# Fitting a nanobody to the strands of a cupin

A binding site built largely from strands poses two chemical problems. Its exposed backbone needs hydrogen-bond partners in precise positions, while its side chains, here a mixture of hydrophobic and charged, need suitable neighbors. The target is a quercetin dioxygenase-like cupin family protein from Hyphomicrobiales, and the binder is a nanobody. However plausible they look, all structures and outcomes here are computed, not measured.

Target sequence: MTSIKGFASGIGALSVPSGMTAKAVRRVTRAAAVALVAAAMGASPAIAQDREQVRIAFEHALPNVEGKRIVAVTVTYPPGGKSLPHHHAASAFIYAYVLSGAIRSQVGNDPAKVYHAGEGFYEMPGSHHSISENASEKEPASLLAVFVVDSKDEPLTTPDKAPGSR

Starting nanobody: QVQLVESGGGLVQAGGSLRLSCAASGRTGLLLLVGWFRQAPGKERDIVAAINRLSGEPYYADSVKGRFTISRDNAKNTVYLQMNSLKPEDTAVYYCNAGNNNNFEDLYGDSWGQGTQVTVSS

The two are predicted to dock like this:
């Protein structure tokens, strides 16, 4: 019996039979921990399983603009993947560039649009990002998001409050 | 290359408190998730708590929820674990780990600290 027995977390249940690398085996163990994480937080486990994957591509203080920093992240959506509605740090000016696939995005009060690889959009400081998702149910999609933001302005991204919350 | 240094461990009586620190140095710009793990003698390392450094979103294992609080100070490249209402079963070596992914399953990444001993006497 391998480490995948009894750990039927949605994410961690990814095909972990024999033939996996040592790194992949450790990920199966950590996937069981991730399933416990989602349940312990009281959030919907289905939402955690649909989450985009985020990686930092670059972060540095701007040496030529005092008090500002740049943060670049890649965001990868599985087929049908969606971000929860969210807002960004109040000082953040954001440029997003689609790397692959197609992204549906709605920023502020503008109509939602679909952006393809090689296209981009931006978010003004203080804007709300109500839709960010893969436009395809069949193919993954990814984008690069570049933040220019006050160095002390944290957090960069905050989930929106539930409707009717004050 | 990133170095992680844990501190703040020690001996404390049951019901007491400790605050652990995980200080990061080197190429810290790629650290998205930072987490605390613990390893009791003869056991595997288990996740205790983790935090997304950019969003502040925390995770807690059921065994510590309500007693432990994770927080970050990005200016100091430091993550803290405040441990309250300590029990003898919290006795372990505590390690921090960091990775460049918002998925907790990738937290078993390349960067581990050396560990700090926490001993809770009854």
């Amino acid at each position: 019996m391998t480490s995948i027995k009894g750990f039927a977390s949605g994410i961690g249940a990814l095909s972990v039979p024999s033939g996996m690398t040592a790194k992949a085996v450790r990920r199966v163990t950590r996937a069981a921990a991730v399933a416990l994480v989602a349940a312990a937080m009281g959030a919907s486990p289905a939402i955690a399983q649909d989450r985009e994957q985020v990686r930092i591509a670059f972060e540095h203080a701007l040496p030529n603009v005092e008090g500002k920093r740049i943060v670049a992240v890649t965001v990868t959506y599985p087929p049908g993947g969606k971000s929860l509605p969210h807002h960004h740090a109040a000082s953040a000016f954001i440029y997003a560039y689609v790397l692959s696939g197609a992204i549906r995005s709605q920023v502020g009060n503008d109509p939602a649009k679909v952006y393809h690889a090689g296209e981009g959009f931006y978010e003004m400081p203080g804007s709300h990002h109500s839709i960010s998702e893969n436009a395809s149910e069949k193919e993954p999609a990814s984008l690069l998001a570049v933040f220019v933001v006050d160095s002390k302005d944290e957090p960069l991204t905050t989930p929106d409050k539930a409707p009717g919350s004050r | 290359q990133v170095q992680l240094v844990e501190s703040g461990g020690g001996l404390v009586q049951a019901g007491g408190s400790l605050r652990l620190s995980c200080a990061a140095s080197g190429r810290t710009g790629l650290l998205l998730l930072v987490g605390w793990f613990r390893q009791a003698p003869g056991k595997e390392r288990d996740i205790v708590a983790a935090i997304n450094r950019l969003s502040g979103e925390p995770y807690y294992a059921d065994s510590v929820k309500g007693r432990f609080t994770i927080s970050r100070d990005n200016a100091k490249n430091t993550v803290y674990l405040q441990m309250n209402s300590l029990k003898p079963e919290d006795t372990a070596v505590y390690y921090c780990n960091a990775g460049n992914n918002n998925n907790f399953e990738d937290l078993y990444g390349d960067s581990w600290g050396q560990g700090t001993q926490v001993t809770v006497s009854s």

Numbering is sequential along each chain, without an antibody scheme. Initially, binder Leu30, Leu32 and Leu54 gather around target Ile56, while binder Asn100 and Asn102 hydrogen-bond to the backbone of that strand. Binder Arg53 and Glu57 form salt bridges with target Glu59 and Arg51, respectively. Each variant is compared with its parent, the best design up to that point.

## 1. Phe104 to Val, Leu107 to Trp

These two CDR3 substitutions are predicted to be harmless, ranking about level with the parent. The binder moves somewhat, but neither position touches the target consistently before or after, which may explain the indifference to side-chain size. The parent stays.

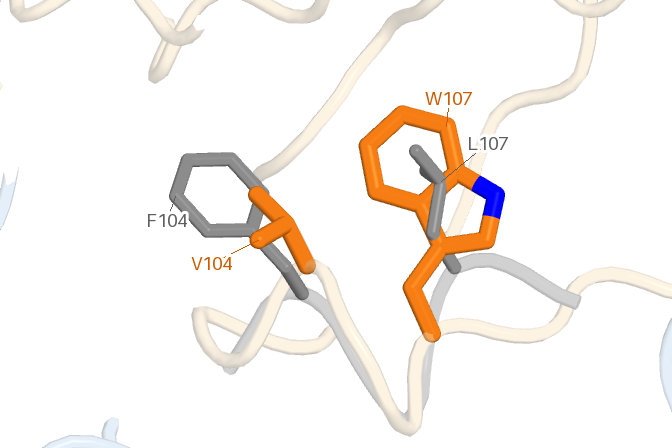
Phe104 to Val and Leu107 to Trp, with the old binder overlaid on the new pose, old side chains gray and new ones orange; target residues, blue in these close-ups, are too distant to appear. Throughout, dashed lines are the polar contacts of just the one model drawn; the text follows the consensus of the predictions, so the two can differ.

## 2. Leu54 to Ile, Tyr108 to Asp

This variant ranks worse and is dropped. In CDR2, Ile54 keeps the leucine's contacts with target Ile56 and Leu156, including the backbone hydrogen bond to Leu156. Binder position 108 makes no lasting contact as either residue. The binder moves a little, but the contacts do not explain the decline.

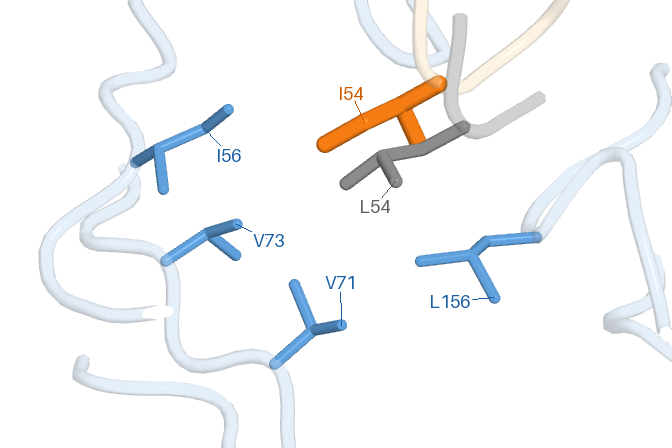
Leu54 to Ile beside target Ile56, Val71, Val73 and Leu156.

## 3. Asn101 to Thr, Phe104 to Leu

The calculation favors this pair, and it becomes the parent. Binder Asn101 grazes target Val54 and Arg55, whereas Thr101 grazes only Val54. Leu104 finds a hydrophobic partner in target Val16, where the phenylalanine had none.

As the pose adjusts, binder Leu33 meets target Leu14, and binder Asn52 hydrogen-bonds to the backbone of target Gly12. These new contacts with the target's N-terminal segment may contribute, though neither substitution can be credited alone.

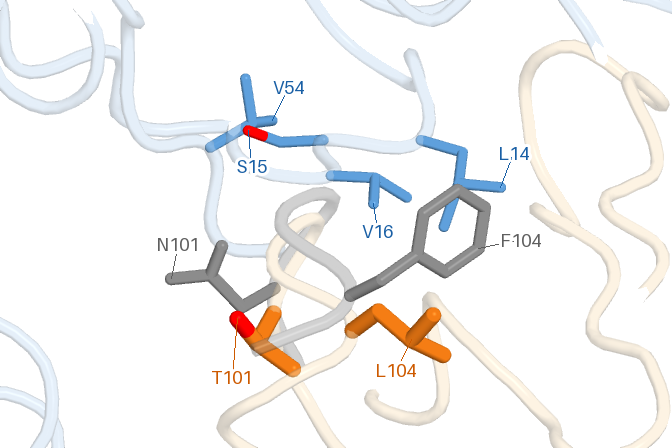
Asn101 to Thr and Phe104 to Leu near target Leu14, Ser15, Val16 and Val54, with the old binder overlaid on the new pose.

## 4. Ser55 to Asn, Asp110 to Lys

Together these substitutions are predicted to be harmful, so the parent is kept. Binder Ser55 hydrogen-bonds to the backbone of target Gly12; Asn55 gives that up and only brushes target Pro155 and Thr157, in a different binding pose. Position 110 has no stable target contact with either charge. The lost bond and the charge reversal cannot be separated here.

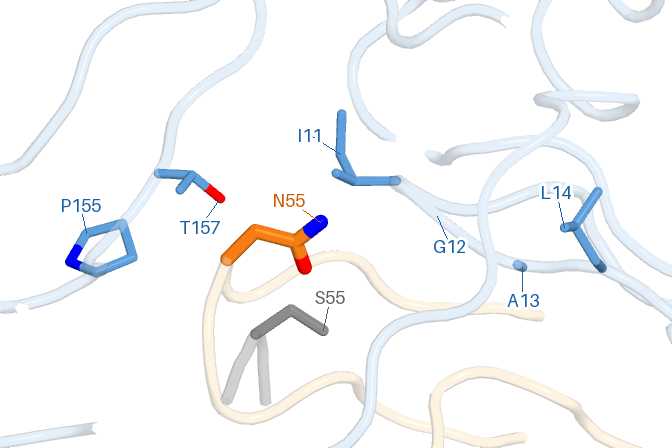
Ser55 to Asn with target Gly12, Ala13, Pro155 and Thr157.

## 5. Glu57 to Ile, Gly109 to Thr

The ranking is essentially unchanged, and neither substitution is adopted. Binder Glu57, which in this parent rests against target Phe7, gives way to an isoleucine lying against target Pro159 and Pro163. Proline rings suit a nonpolar neighbor, but this may simply trade one contact for another. Binder position 109 remains out of regular contact.

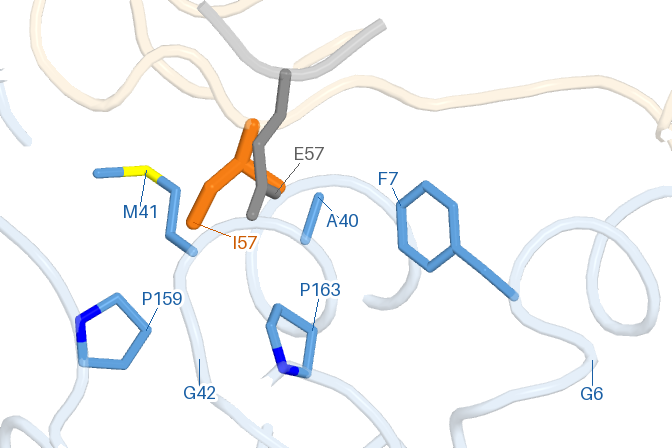
Glu57 to Ile with target Phe7, Pro159 and Pro163.

## 6. Leu32 to Pro, Ser55 to Thr

The calculation strongly disfavors this variant, and it is discarded. No reliable pose emerges, so only the parent's contacts can be read: binder Leu32 against target Val54 and Ile56, and Ser55 bonded to target Gly12. Proline removes both the leucine's reach and a backbone NH, which could disturb CDR1, although Thr55 may share responsibility.

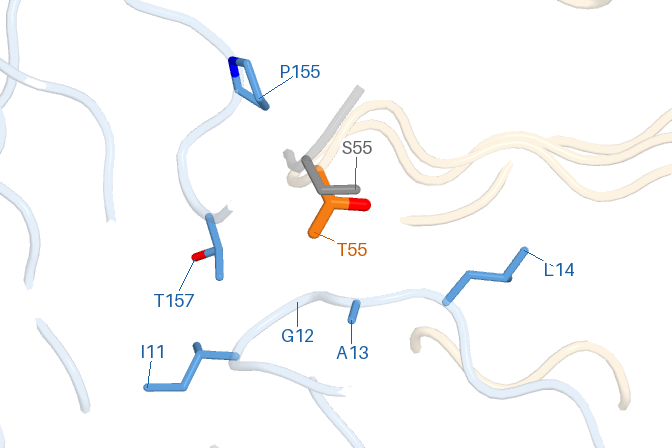
Ser55 to Thr with target Gly12, Ala13, Pro155 and Thr157.

## 7. Asn52 to Trp, Asn102 to Phe

This pair ranks far worse, leaving the parent in place. The variant cannot be positioned with confidence. In the parent, binder Asn52 bonds to the backbone of target Gly12, and Asn102 to that of target Ala13, Glu52 and Val54. Bulky aromatic rings cannot reproduce an amide's hydrogen bonding and may also crowd the interface.

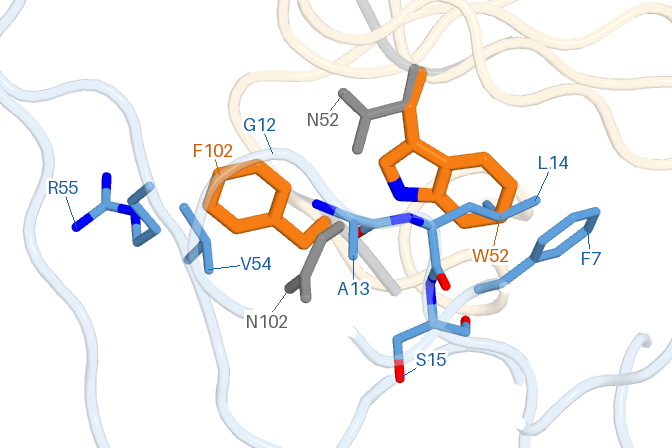
Asn52 to Trp and Asn102 to Phe, overlaid on the parent's pose near target Gly12, Ala13, Val54 and Arg55.

## 8. Leu31 to Ile, Leu32 to Tyr

These CDR1 substitutions are predicted to be very harmful and are not kept. Locally, little changes: position 31 still skims target Ile56, and Tyr32 meets target Val54 and Ile56 as the leucine does. However, the binder moves, losing its Leu33 and Asn52 contacts with the target's N-terminal segment while gaining some through Asn100 and Thr101. The larger ring may fit poorly, but the contacts alone do not explain so large a fall.

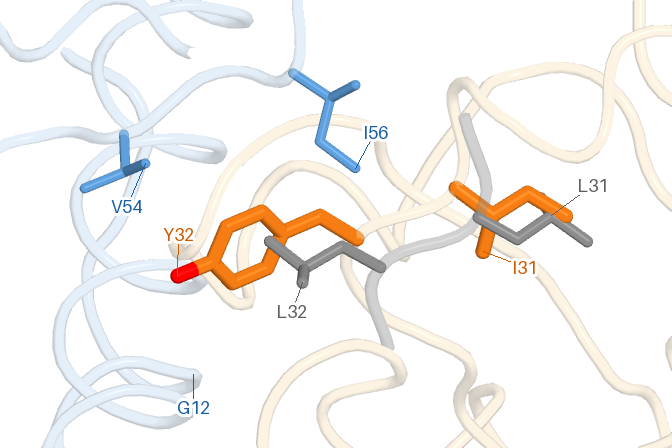
Leu31 to Ile and Leu32 to Tyr near target Gly12, Val54 and Ile56.

## 9. Leu33 to Val, Leu54 to Phe

The variant ranks far below the parent and is set aside. The shorter Val33 loses the leucine's contact with target Leu14. Phe54 retains target Ile56 and Leu156 and also reaches Val73, while binder Asn52 and Glu57 let go of target Gly12 and Phe7. Extra hydrophobic contact at position 54 is evidently not enough to rescue this pair.

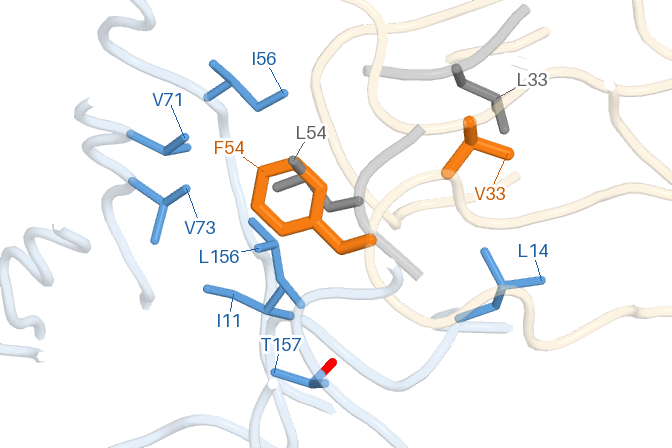
Leu33 to Val and Leu54 to Phe among target Leu14, Ile56, Val73 and Leu156.

## 10. Ser55 to Asn, Glu57 to Ile

This combination is predicted to be helpful and becomes the parent. Asn55 again exchanges the bond to target Gly12 for glancing contact with Pro155 and Thr157, and Ile57 lies against target Pro159 instead of Phe7. Binder Leu54 gains a backbone-to-backbone hydrogen bond with target Thr157, while binder Leu33 and Asn52 release the N-terminal segment.

CDR2 thus appears to settle more closely along the target's C-terminal strand. Neither substitution brought a gain in its earlier pairing, so they may cooperate, or their earlier partners may have masked a benefit.

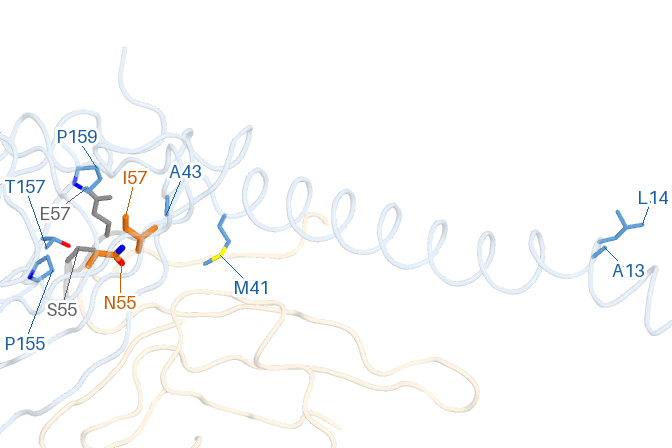
Ser55 to Asn and Glu57 to Ile near target Pro155, Thr157 and Pro159.

## 11. Leu30 to Gly, Ile57 to Gln

The calculation disfavors this pair, and the parent stands. Without a side chain, Gly30 scarcely reaches target Ile56, which Leu30 covers. Gln57 still meets target Pro159, though with a more polar group. Binder Asn100 also loses its backbone-mediated hydrogen bonds with target Arg55 and Ile56. Despite some gains elsewhere, a looser hold around Ile56 is a plausible cause.

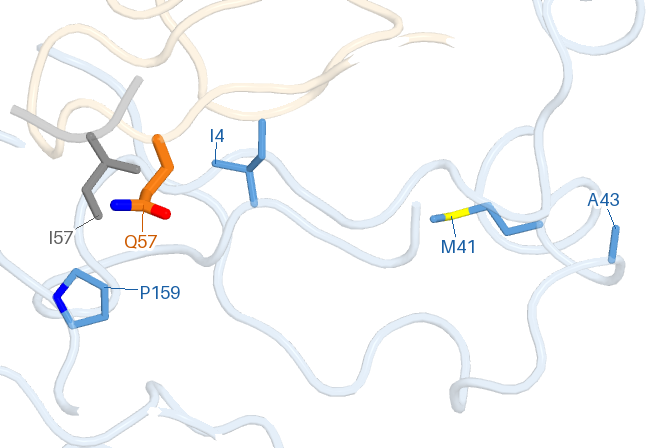
Ile57 to Gln with target Ile4, Met41, Ala43 and Pro159.

## 12. Gly56 to Pro, Asn100 to Ser

Here the ranking is much worse, so both substitutions are dropped. Binder Pro56 contacts target Pro155 and Thr158, where glycine only brushes Pro155. Ser100 hydrogen-bonds to target Arg55 but loses the asparagine's packing against Arg55 and Ile56 and its bond to the Ile56 backbone. Serine may be too short for that job, and proline may also strain CDR2.

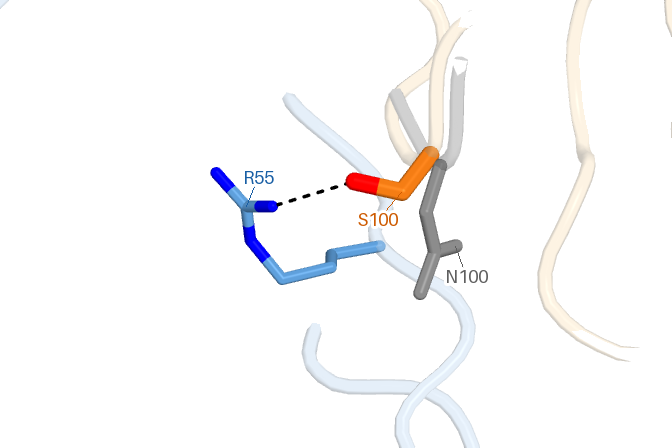
Asn100 to Ser beside target Arg55, with the old binder overlaid on the new pose.

## 13. Tyr59 to Asn, Asn102 to His

A large penalty is predicted for this variant, which is not retained. Its placement is too uncertain to interpret. In the parent, binder Tyr59 has no persistent target contact, whereas Asn102 hydrogen-bonds to target Arg51, Glu52 and Val54. Suspicion therefore falls on His102, whose ring, although polar, may not match the amide's geometry.

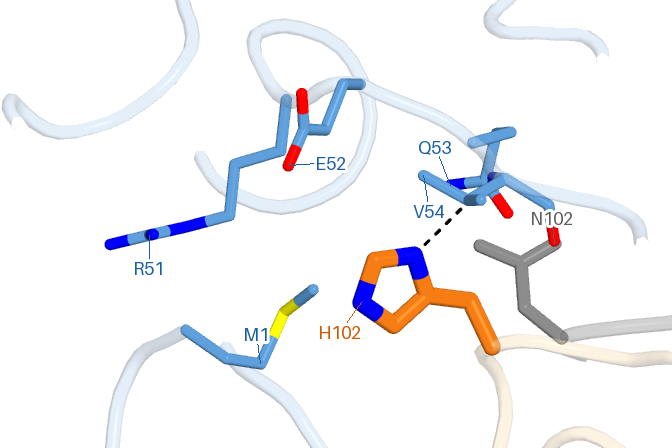
Asn102 to His with target Arg51, Glu52, Gln53 and Val54.

## 14. Leu32 to Lys, Glu105 to Met

These substitutions are heavily disfavored, and the parent remains. Again, no trustworthy pose is found. Binder Glu105 has no regular target partner, but Leu32 sits against target Val54 and Ile56. Placing a charge against those hydrophobic side chains is the likelier problem.

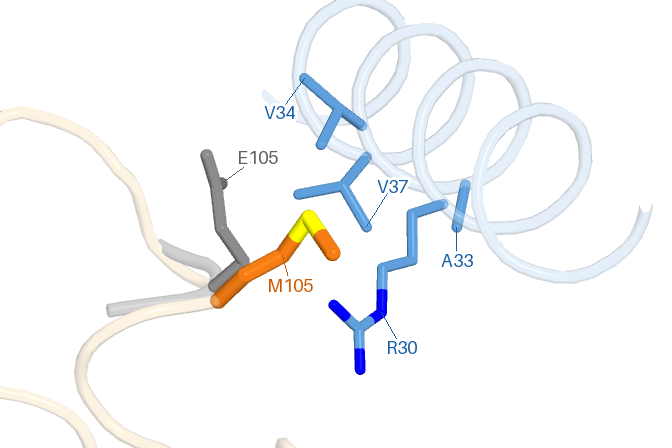
Glu105 to Met, overlaid on the parent's pose near target Arg30, Ala33, Val34 and Val37.

## 15. Leu32 to Val, Arg53 to Leu

This variant ranks far worse and is also discarded. Val32 keeps target Ile56 but no longer reaches Val54. Leu53 forfeits the arginine's salt bridge with target Glu59 and merely grazes Pro155, in a different pose. Removing the positive charge near target Arg69 apparently does not make up for these losses.

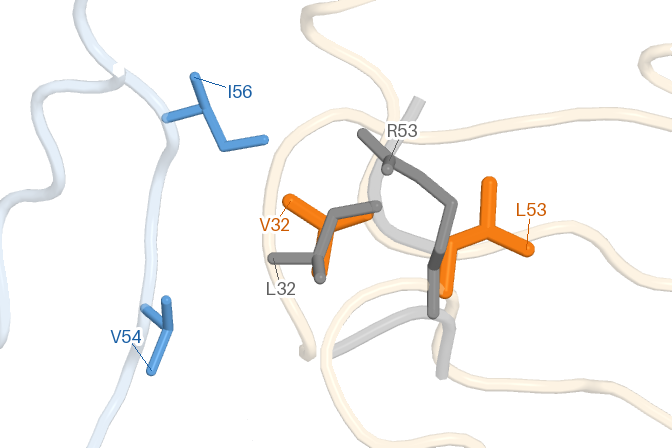
Leu32 to Val and Arg53 to Leu with target Val54 and Ile56, the old binder overlaid on the new pose.

## What this target asks of a binder

The best design is variant 10, carrying Ser55 to Asn, Glu57 to Ile, Asn101 to Thr and Phe104 to Leu. It ranks far better than the start, with moderate confidence in its predicted interface.

Final nanobody: QVQLVESGGGLVQAGGSLRLSCAASGRTGLLLLVGWFRQAPGKERDIVAAINRLNGIPYYADSVKGRFTISRDNAKNTVYLQMNSLKPEDTAVYYCNAGNTNNLEDLYGDSWGQGTQVTVSS

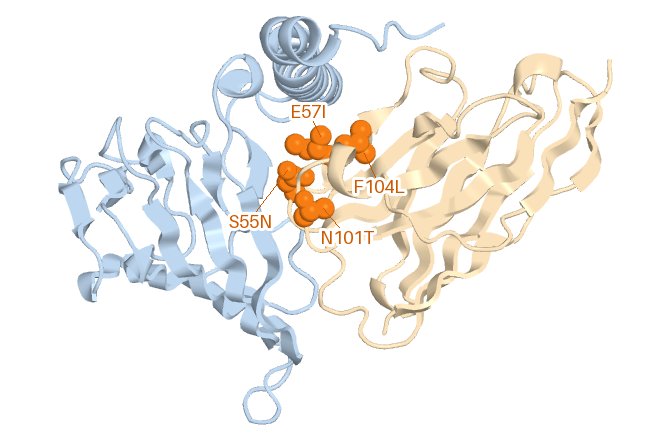
The final complex, with the target pale blue, the binder pale orange and side chains that differ from the start as orange spheres.

Because substitutions always come in pairs, single-position preferences are inferences. The predictions favor leucines at binder positions 30, 32 and 54 around target Ile56, with Leu32 also covering Val54. They favor asparagines at binder positions 100 and 102, whose compact amides bond to the target backbone between Glu52 and Ile56. Around this core, binder Arg53 pairs with target Glu59, and binder Asn74 bonds to target Glu154.

In CDR2, the calculation prefers Asn55 together with a nonpolar Ile57 against target Pro159, an arrangement in which Leu54 makes backbone bonds with target Leu156 and Thr157. Thr101 and Leu104 are favored as a pair, although the N-terminal contacts that accompany them seem dispensable.

The predictions argue against rings at binder position 102, shorter residues at 30 or 100, and losing the charge at 53. Above all, they discourage replacing Leu32: variants with proline, tyrosine, lysine or valine there all rank far worse.